Target: DUF3107 family protein, from the Terrabacteria group: MSKPVNVRVGMASAREMELKVDDGDKLATDFEKAVADGQPLLWITDSKGHRHGLVVSKVAFLEIENDEERTGIGFSPS

Starting binder, a nanobody (VHH) numbered sequentially along its chain: QVQLQESGGGLVQAGGSLRLSCTASGRTDSIEIVGWFRQAPGKDREFVAAIDWSSGGTDNAGSVKGRFTISRDNAKNTVYLQMNSLKPEDTAVYYCAAIDIDSDKIGNPFDYWGQGTQVTVSS

The predicted pose of the binder on its target:
Amino acid sequence: MSKPVNVRVGMASAREMELKVDDGDKLATDFEKAVADGQPLLWITDSKGHRHGLVVSKVAFLEIENDEERTGIGFSPS
Amino acid sequence: QVQLQESGGGLVQAGGSLRLSCTASGRTDSIEIVGWFRQAPGKDREFVAAIDWSSGGTDNAGSVKGRFTISRDNAKNTVYLQMNSLKPEDTAVYYCAAIDIDSDKIGNPFDYWGQGTQVTVSS
Repeated sequence: MSKPVNVRVGMASAREMELKVDDGDKLATDFEKAVADGQPLLWITDSKGHRHGLVVSKVAFLEIENDEERTGIGFSPS
Repeated sequence: QVQLQESGGGLVQAGGSLRLSCTASGRTDSIEIVGWFRQAPGKDREFVAAIDWSSGGTDNAGSVKGRFTISRDNAKNTVYLQMNSLKPEDTAVYYCAAIDIDSDKIGNPFDYWGQGTQVTVSS
């Protein structure tokens, strides 16, 4: 079983939500593409299989935590 | 504050086409996104497509990509779902839904829901 990563979603309203997802890099890529393409919604499936819809235009930030950050090792794509 | 009314459902043969309409009334200036969901018998309700009210940007579920097209006519406060190449698997109640411009929800951000319109695709 892959280890989920924590994601904080901050809305323009200052509301925040935390999710755990299986693939944080994919989420980041999907969000960047949604913004570039003018896609109105981004559906995120959390590690428990629940689907969450984000209104892309209202997302102020998307923070993806890496388990390696807690050990002092930065994120390092191979 | 926003009311949504679906129309255009009905019985159609496989391979056929149908266009659904969703007309908004009330505080329609507060609508940001309109979308379509569907629920087949014995299944969970699923996302079909959405359109940004102002920009016209769209999103479609993979299962209907290439066959369904969402569009809008803001002068008529109406969103359309053009459904082509229909399959029996598309049989469901189709719901129109909308996101308020002031919505700050995560999870299911849709604030307003229509009553649904039945689409039945026979083989």

Every structure and every change in binding described here was computed by a model; none was measured.

### Step 1: p.Ser103Arg and p.Pro109Gly

Both mutations fell in the binder's CDR3. Ser103 made a backbone hydrogen bond to target Lys58, while Pro109 packed against target Gly53 and Val55.

Where p.Ser103Arg and p.Pro109Gly were made together, the binder's predicted affinity slipped by a large margin, so the start remained the best design so far. The model could not place either new side chain reliably. One plausible factor is charge: arginine and the target's Lys58 are both positive. The pair was not separated, however, and losing the proline may have mattered as much.

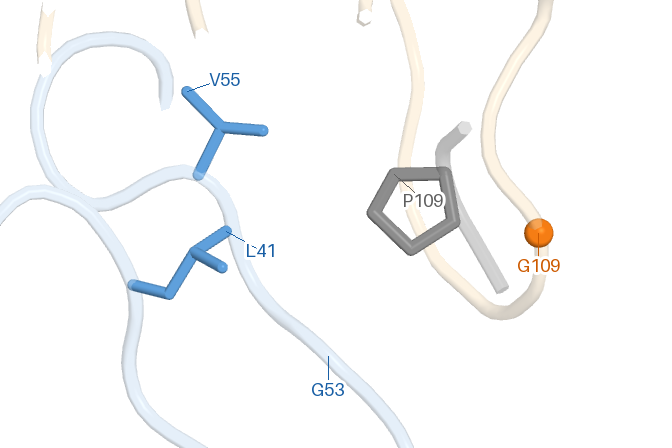
Close-up of p.Pro109Gly laid onto the earlier design's pose, with the old side chain in gray, the new one in orange and target residues Leu41, Gly53 and Val55 in blue. Each close-up shows one of several predicted models, with close polar atoms joined by dashes; the text follows the consensus of the predictions, so the two can differ.

### Step 2: p.Ile106Arg

Ile106, in CDR3, sat against a nonpolar group on the target's strands: Val9, Met11, Met17 and Leu54. This mutation was made alone.

With p.Ile106Arg installed, the model expected a superior binder, and the arginine was carried forward. Arg106 kept its contact with target Met17, and its side chain gained a hydrogen bond to the backbone of target Glu18. Binder Gly107 also picked up a backbone hydrogen bond to target His52, while Pro109 lost Val55. The likely reason is that a long, polar side chain could gain hydrogen bonding here without giving up all of its packing.

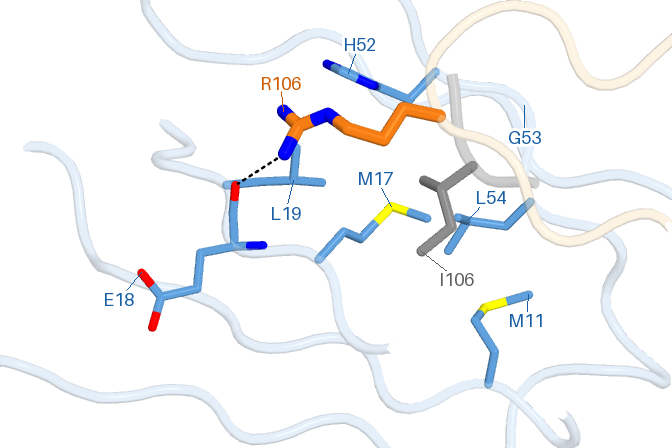
Close-up of p.Ile106Arg beside target residues Met11, Met17, Glu18, Leu19, His52, Gly53 and Leu54.

### Step 3: p.Glu32Gly, p.Asp59Tyr and p.Phe110Tyr

Glu32, in CDR1, hydrogen-bonded to target Ser57 and formed a salt bridge with target Lys58. Asp59, in CDR2, rested on Gln39 and Pro40 of a target loop, and Phe110, in CDR3, packed on target Leu41.

What was modeled here was all three mutations at once, and they appeared to impair binding to the target, so none was kept. Tyr59 and Tyr110 reproduced the contacts of the residues they replaced, but Gly32 had no steady contact, and binder Ile33 lost Leu41. The missing negative charge opposite Lys58 is the likeliest cause, though the three changes were never tested apart.

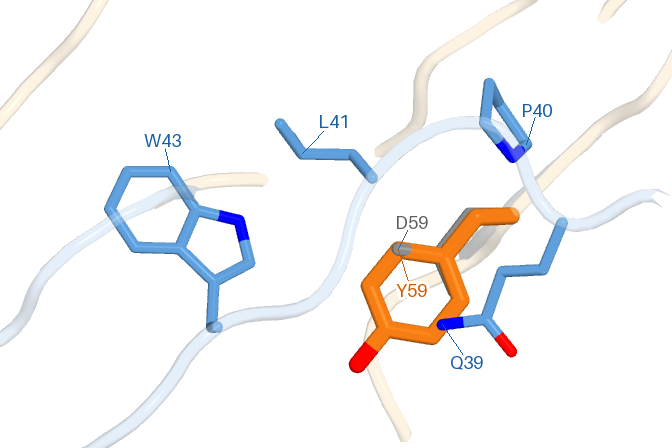
Close-up of p.Asp59Tyr beside target residues Gln39, Pro40, Leu41 and Trp43.

### Step 4: p.Ile101Val and p.Gly107Arg

Ile101 made a backbone hydrogen bond to target Lys58. Gly107, also in CDR3, made backbone hydrogen bonds to target His52 and to the backbone of target Gly53.

Where these two mutations were made, predicted affinity slipped heavily, and the best design so far was unchanged. Val101 kept its bond to Lys58. Arg107 kept the one to Gly53, traded His52's for a hydrogen bond to target His50, and packed on both histidines. Binder Asp104 lost a hydrogen bond to target Ser13, while Pro109 regained Val55. Gains and losses looked roughly balanced, so the contacts do not explain so large a fall.

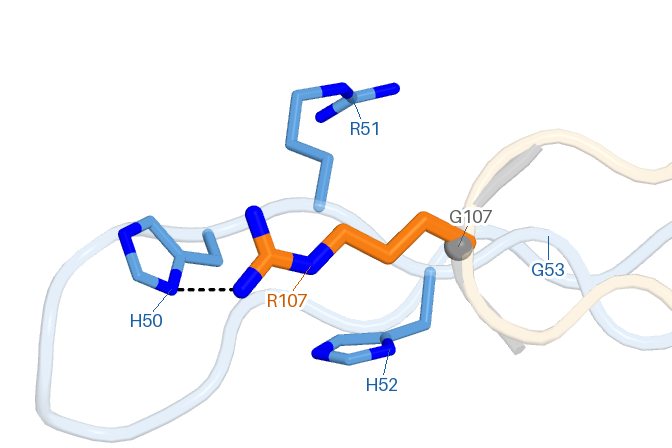
Close-up of p.Gly107Arg beside target residues His50, Arg51, His52 and Gly53.

### Step 5: p.Asp59Val, p.Gly107Ala and p.Pro109Ser

Asp59 still lay on target Gln39 and Pro40, and Gly107 still held His52 and Gly53 through its backbone. Pro109 now packed on target Trp43 and Gly53.

With the three mutations installed, the binder was predicted to be inferior, and none was adopted. Val59 matched the aspartate's contacts. Ala107 kept the Gly53 bond and touched Leu41, but lost the bond to His52. Ser109 had no steady contact, and binder Ile99 came away from Val55. Small, polar serine probably offered Trp43 too little nonpolar surface, although the other two changes may have contributed.

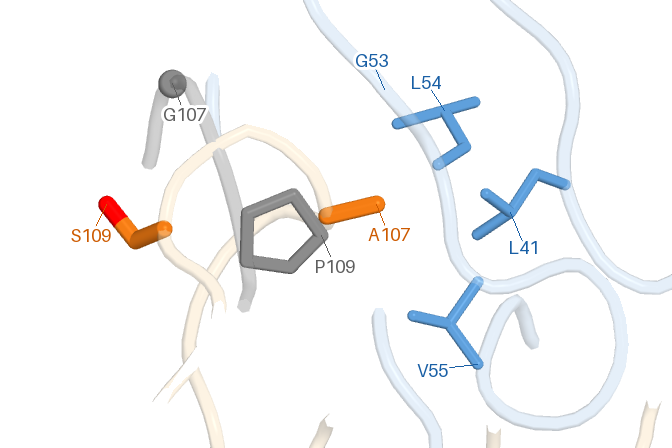
Close-up of p.Gly107Ala and p.Pro109Ser, with the old binder laid onto the new pose, beside target residues Leu41, Gly53, Leu54 and Val55.

### Step 6: p.Ile33Trp and p.Asp59Trp

Ile33, in CDR1, packed on target Pro40, Leu41 and Val55. Asp59, in CDR2, covered Gln39 and Pro40 nearby.

What was modeled here was a tryptophan at both positions, and it appeared to impair binding severely. The best design so far stood. Neither tryptophan settled into a dependable position, so no new contacts can be read. Two large side chains may simply have been too bulky for this area, but which one did the harm is unknown.

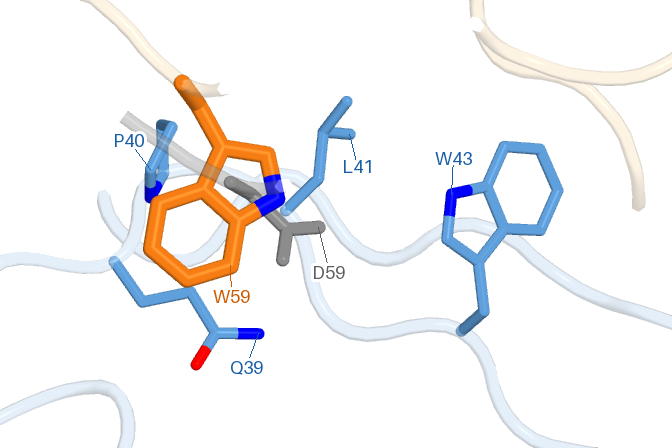
Close-up of p.Asp59Trp beside target residues Gln39, Pro40, Leu41 and Trp43.

### Step 7: p.Gly107Asp and p.Asn108Leu

Gly107 supplied the backbone hydrogen bonds to target His52 and Gly53. Its neighbor Asn108 made only slight contact with target Trp43.

Where both mutations were made, predicted affinity slipped far below that of the best design so far, which was retained. The model gave no trustworthy placement for either residue. Replacing glycine with any side chain adds bulk where the binder's backbone meets the target strand, which may be the trouble, but the contribution of Leu108 cannot be ruled out.

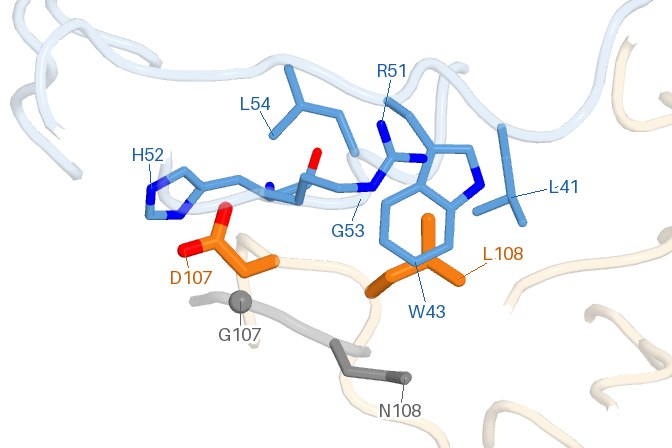
Close-up of p.Gly107Asp and p.Asn108Leu laid onto the earlier design's pose, beside target residues Leu41, Trp43, Arg51, His52, Gly53 and Leu54.

### Step 8: p.Glu32Trp, p.Arg106Phe and p.Phe110Tyr

Glu32 engaged target Ser57 and Lys58. Arg106 packed on target Met17 and hydrogen-bonded to the backbone of Glu18, and Phe110 packed on target Leu41.

With these mutations installed, the model expected a much inferior binder, and all three were dropped. None of the new residues had a reliable pose. The set removed both the negative charge facing Lys58 and the polar group facing Glu18's backbone, a reasonable but unseparated explanation.

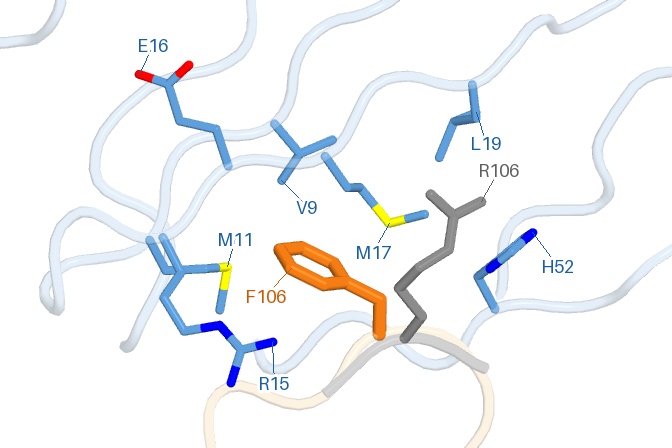
Close-up of p.Arg106Phe beside target residues Val9, Met11, Arg15, Glu16, Met17, Leu19 and His52.

### Step 9: p.Ala50Pro, p.Asp52Glu and p.Pro109Ile

Ala50 and Asp52, both in CDR2, made only light contact with the target, Ala50 at Pro40 and Leu41 and Asp52 at Pro40. Pro109 packed on Trp43 and Gly53.

What was modeled here was the three changes together, and they appeared to impair binding badly, leaving the best design so far in place. No new side chain could be positioned with confidence. Isoleucine is as nonpolar as proline, so polarity does not account for the result, and the contacts offer no further clue.

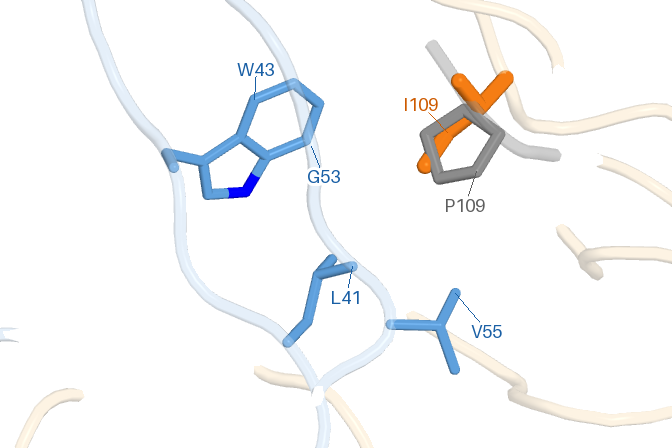
Close-up of p.Pro109Ile beside target residues Leu41, Trp43, Gly53 and Val55.

### Step 10: p.Ile33Leu, p.Gly57Met and p.Arg106Ile

Ile33 packed on target Pro40, Leu41 and Val55. Gly57, in CDR2, lightly touched Gly38 and Pro40, and Arg106 held Met17 and the backbone of Glu18.

Where the three mutations were made, predicted affinity slipped by a wide margin, and none was kept. Leu33 retained only Pro40, Met57 packed on Gly38, and Ile106 kept Met17 without the hydrogen bond to Glu18. The Glu32–Lys58 salt bridge and Gly107's bond to His52 also disappeared. Loss of polar contacts probably contributed, with no single mutation identifiable as the cause.

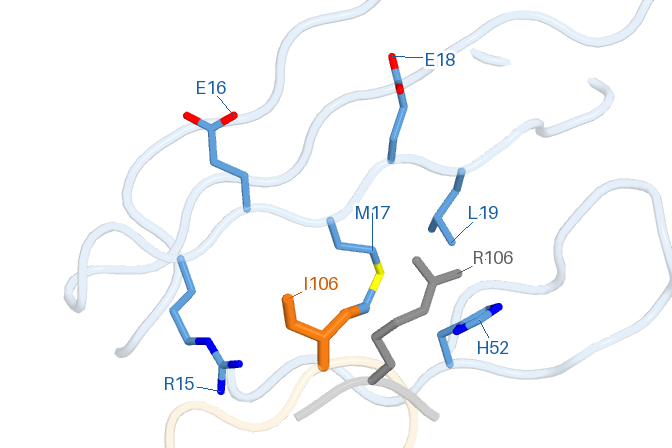
Close-up of p.Arg106Ile beside target residues Arg15, Glu16, Met17, Glu18, Leu19 and His52.

### Step 11: p.Ile33Val, p.Thr58Val and p.Asp59Ile

Ile33 packed on target Pro40, Leu41 and Val55. In CDR2, Thr58 grazed Gly38, Gln39 and Pro40, while Asp59 packed on Gln39 and Pro40.

With all three installed, the model predicted a superior binder, and all three were carried forward. Val33 kept only Pro40 and Val58's light contacts were unchanged, but Ile59 added Leu41 to its predecessor's partners. A nonpolar side chain probably suits Pro40 and Leu41 better than a charged one, though the gain belongs to the set.

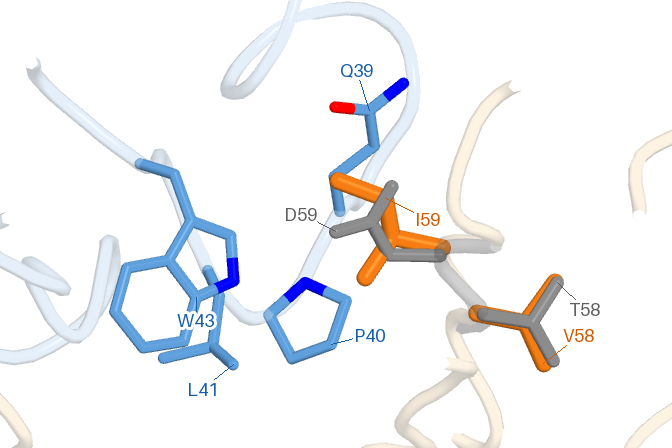
Close-up of p.Asp59Ile and p.Thr58Val beside target residues Gln39, Pro40, Leu41 and Trp43.

### Step 12: p.Asp52Gly and p.Ser103Trp

Asp52 made slight contact with target Pro40. Ser103, in CDR3, had no steady contact with the target in this design.

What was modeled here was the pair, and it appeared to enhance binding to the target, so both mutations joined the best design so far. Gly52 still only brushed Pro40. Trp103 packed on Met11, Met17, Leu54, Val55, Lys58 and Val59, while binder Asp104 lost Met11. The broad aromatic surface against mostly nonpolar residues is the likely source of the gain, although Gly52 was not tested separately.

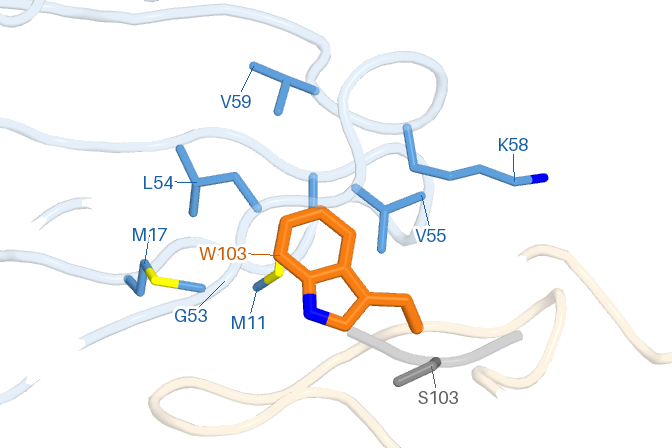
Close-up of p.Ser103Trp beside target residues Met11, Met17, Gly53, Leu54, Val55, Lys58 and Val59.

### Step 13: p.Glu32Leu, p.Trp103Ser and p.Gly107Leu

Glu32 hydrogen-bonded to target Ser57 and packed on Lys58. Trp103 covered the six target residues just described, and Gly107 bonded to His52 and Gly53.

Where these mutations were made, predicted affinity slipped steeply, and the best design so far was unchanged. None of the three replacements had a dependable pose. Removing the tryptophan's nonpolar surface probably hurt, but the other two changes struck established contacts as well.

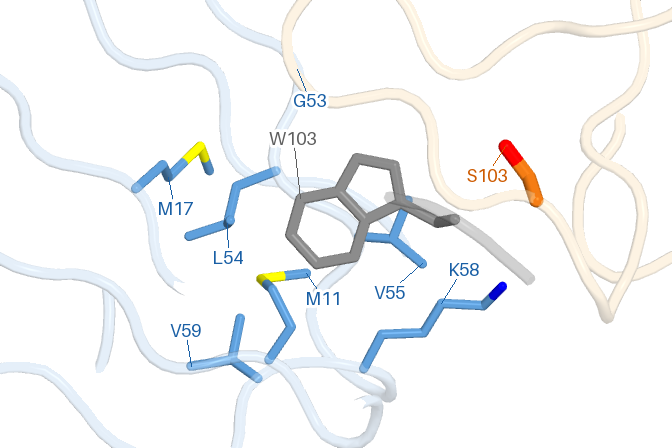
Close-up of p.Trp103Ser beside target residues Met11, Met17, Gly53, Leu54, Val55, Lys58 and Val59.

### Step 14: p.Gly57Leu

Gly57, in CDR2, lightly touched Gly38 and Pro40 in a target loop. It was the only residue changed.

With p.Gly57Leu installed, the binder was predicted to be far inferior, and glycine was kept. Leu57 had no reliable placement. Since nothing else changed, the loss can be assigned to this position; the likely reason is that leucine was too large for the space glycine occupied.

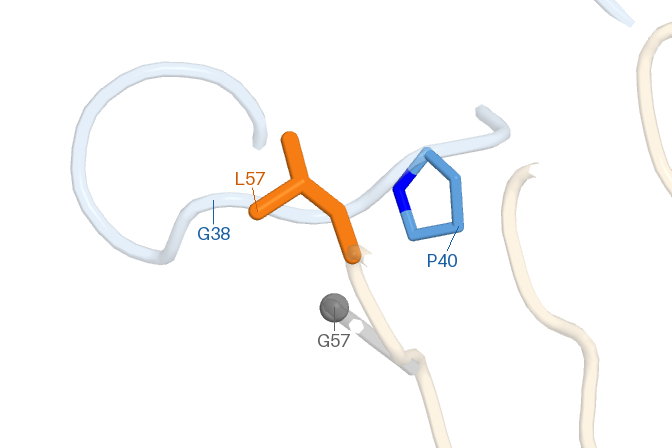
Close-up of p.Gly57Leu beside target residues Gly38 and Pro40.

### Step 15: p.Arg106Asn and p.Pro109Met

Arg106 packed on target Met17 and His52 and hydrogen-bonded to the backbone of Glu18. Pro109 packed on Trp43 and Gly53.

What was modeled here was both mutations together, and they appeared to impair binding strongly, so neither was kept. Asn106 had no steady contact. Met109 kept Gly53 and gained Leu41, but lost Trp43. Elsewhere, Trp103 lost Val59, Asp104 lost Arg15 and Gly107 lost its bond to His52. Asparagine is polar but shorter than arginine, and probably could not replace its contacts.

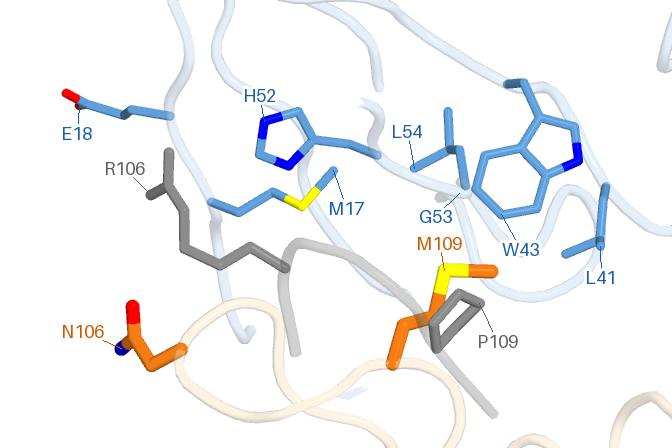
Close-up of p.Pro109Met and p.Arg106Asn beside target residues Met17, Glu18, Leu41, Trp43, His52, Gly53 and Leu54.

### Step 16: p.Ile59Leu, p.Arg106Ala and p.Gly107Asp

Ile59 packed on target Pro40 and Leu41. Arg106 and Gly107 made the contacts with Met17, Glu18, His52 and Gly53 already described.

Where the three mutations were made, predicted affinity slipped, and the best design so far stood. Leu59 kept only Leu41. Ala106 still packed on Met17 and His52 and gained a backbone bond to Gly53, but lost Glu18. Asp107 kept hydrogen bonds to His52 and Gly53, while Ile101 lost its bond to Lys58. The shortened side chain at 106 probably cost polar contact, but the shares are unresolved.

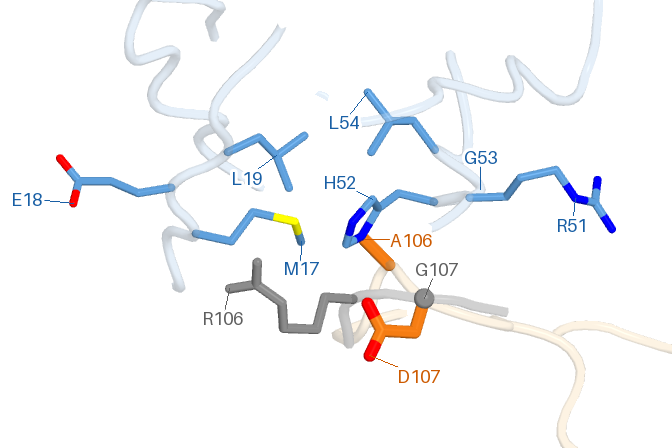
Close-up of p.Arg106Ala and p.Gly107Asp beside target residues Met17, Glu18, Leu19, Arg51, His52, Gly53 and Leu54.

### Final design and what this target wants

The design from step 12 finished as the overall best, predicted to bind far better than the start. It carries p.Ile33Val, p.Asp52Gly, p.Thr58Val, p.Asp59Ile, p.Ser103Trp and p.Ile106Arg.

Final binder: QVQLQESGGGLVQAGGSLRLSCTASGRTDSIEVVGWFRQAPGKDREFVAAIGWSSGGVINAGSVKGRFTISRDNAKNTVYLQMNSLKPEDTAVYYCAAIDIDWDKRGNPFDYWGQGTQVTVSS

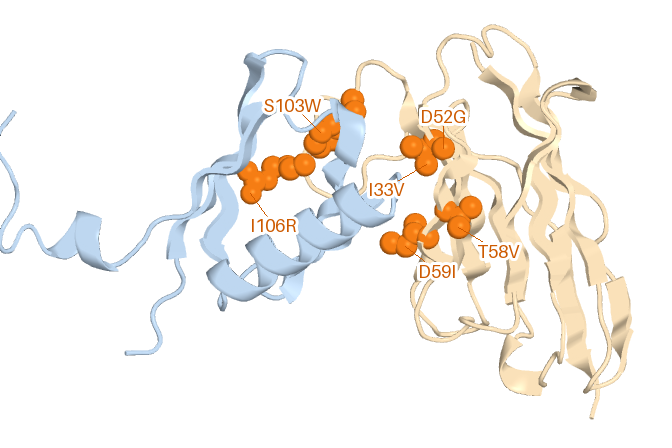
The whole final complex, with the target in pale blue, the binder in pale orange and the side chains that differ from the start as orange spheres.

The predictions favor a binder whose CDR3 carries most of the interface. Position 106 wants arginine, which packs on Met17 and reaches the backbone of Glu18. Its advantage over isoleucine was shown alone; phenylalanine, asparagine and alanine appeared only in combinations that fell. Position 103 favors a broad aromatic residue over Met11, Met17, Leu54 and Val55, since tryptophan came with a gain and its removal with a loss, each alongside other changes.

Glycine at 107 and proline at 109 are best left alone: every replacement tried at either accompanied a decline, though none was tested singly. The same caution covers Glu32, whose negative charge suits Lys58, and Phe110, which packs on Leu41.

In CDR2, Gly57 should stay. Leucine alone was predicted to be very damaging, and methionine appeared in another losing set. Position 59 seems to favor isoleucine against Pro40 and Leu41, but being nonpolar is not enough, because valine, leucine and tryptophan all featured in losing combinations. At position 33, valine came with a gain, whereas leucine and tryptophan came with losses.

The main things to avoid are bulk at Gly57, loss of the arginine at 106, and positive charge at 103 near Lys58, the last resting on one combined step.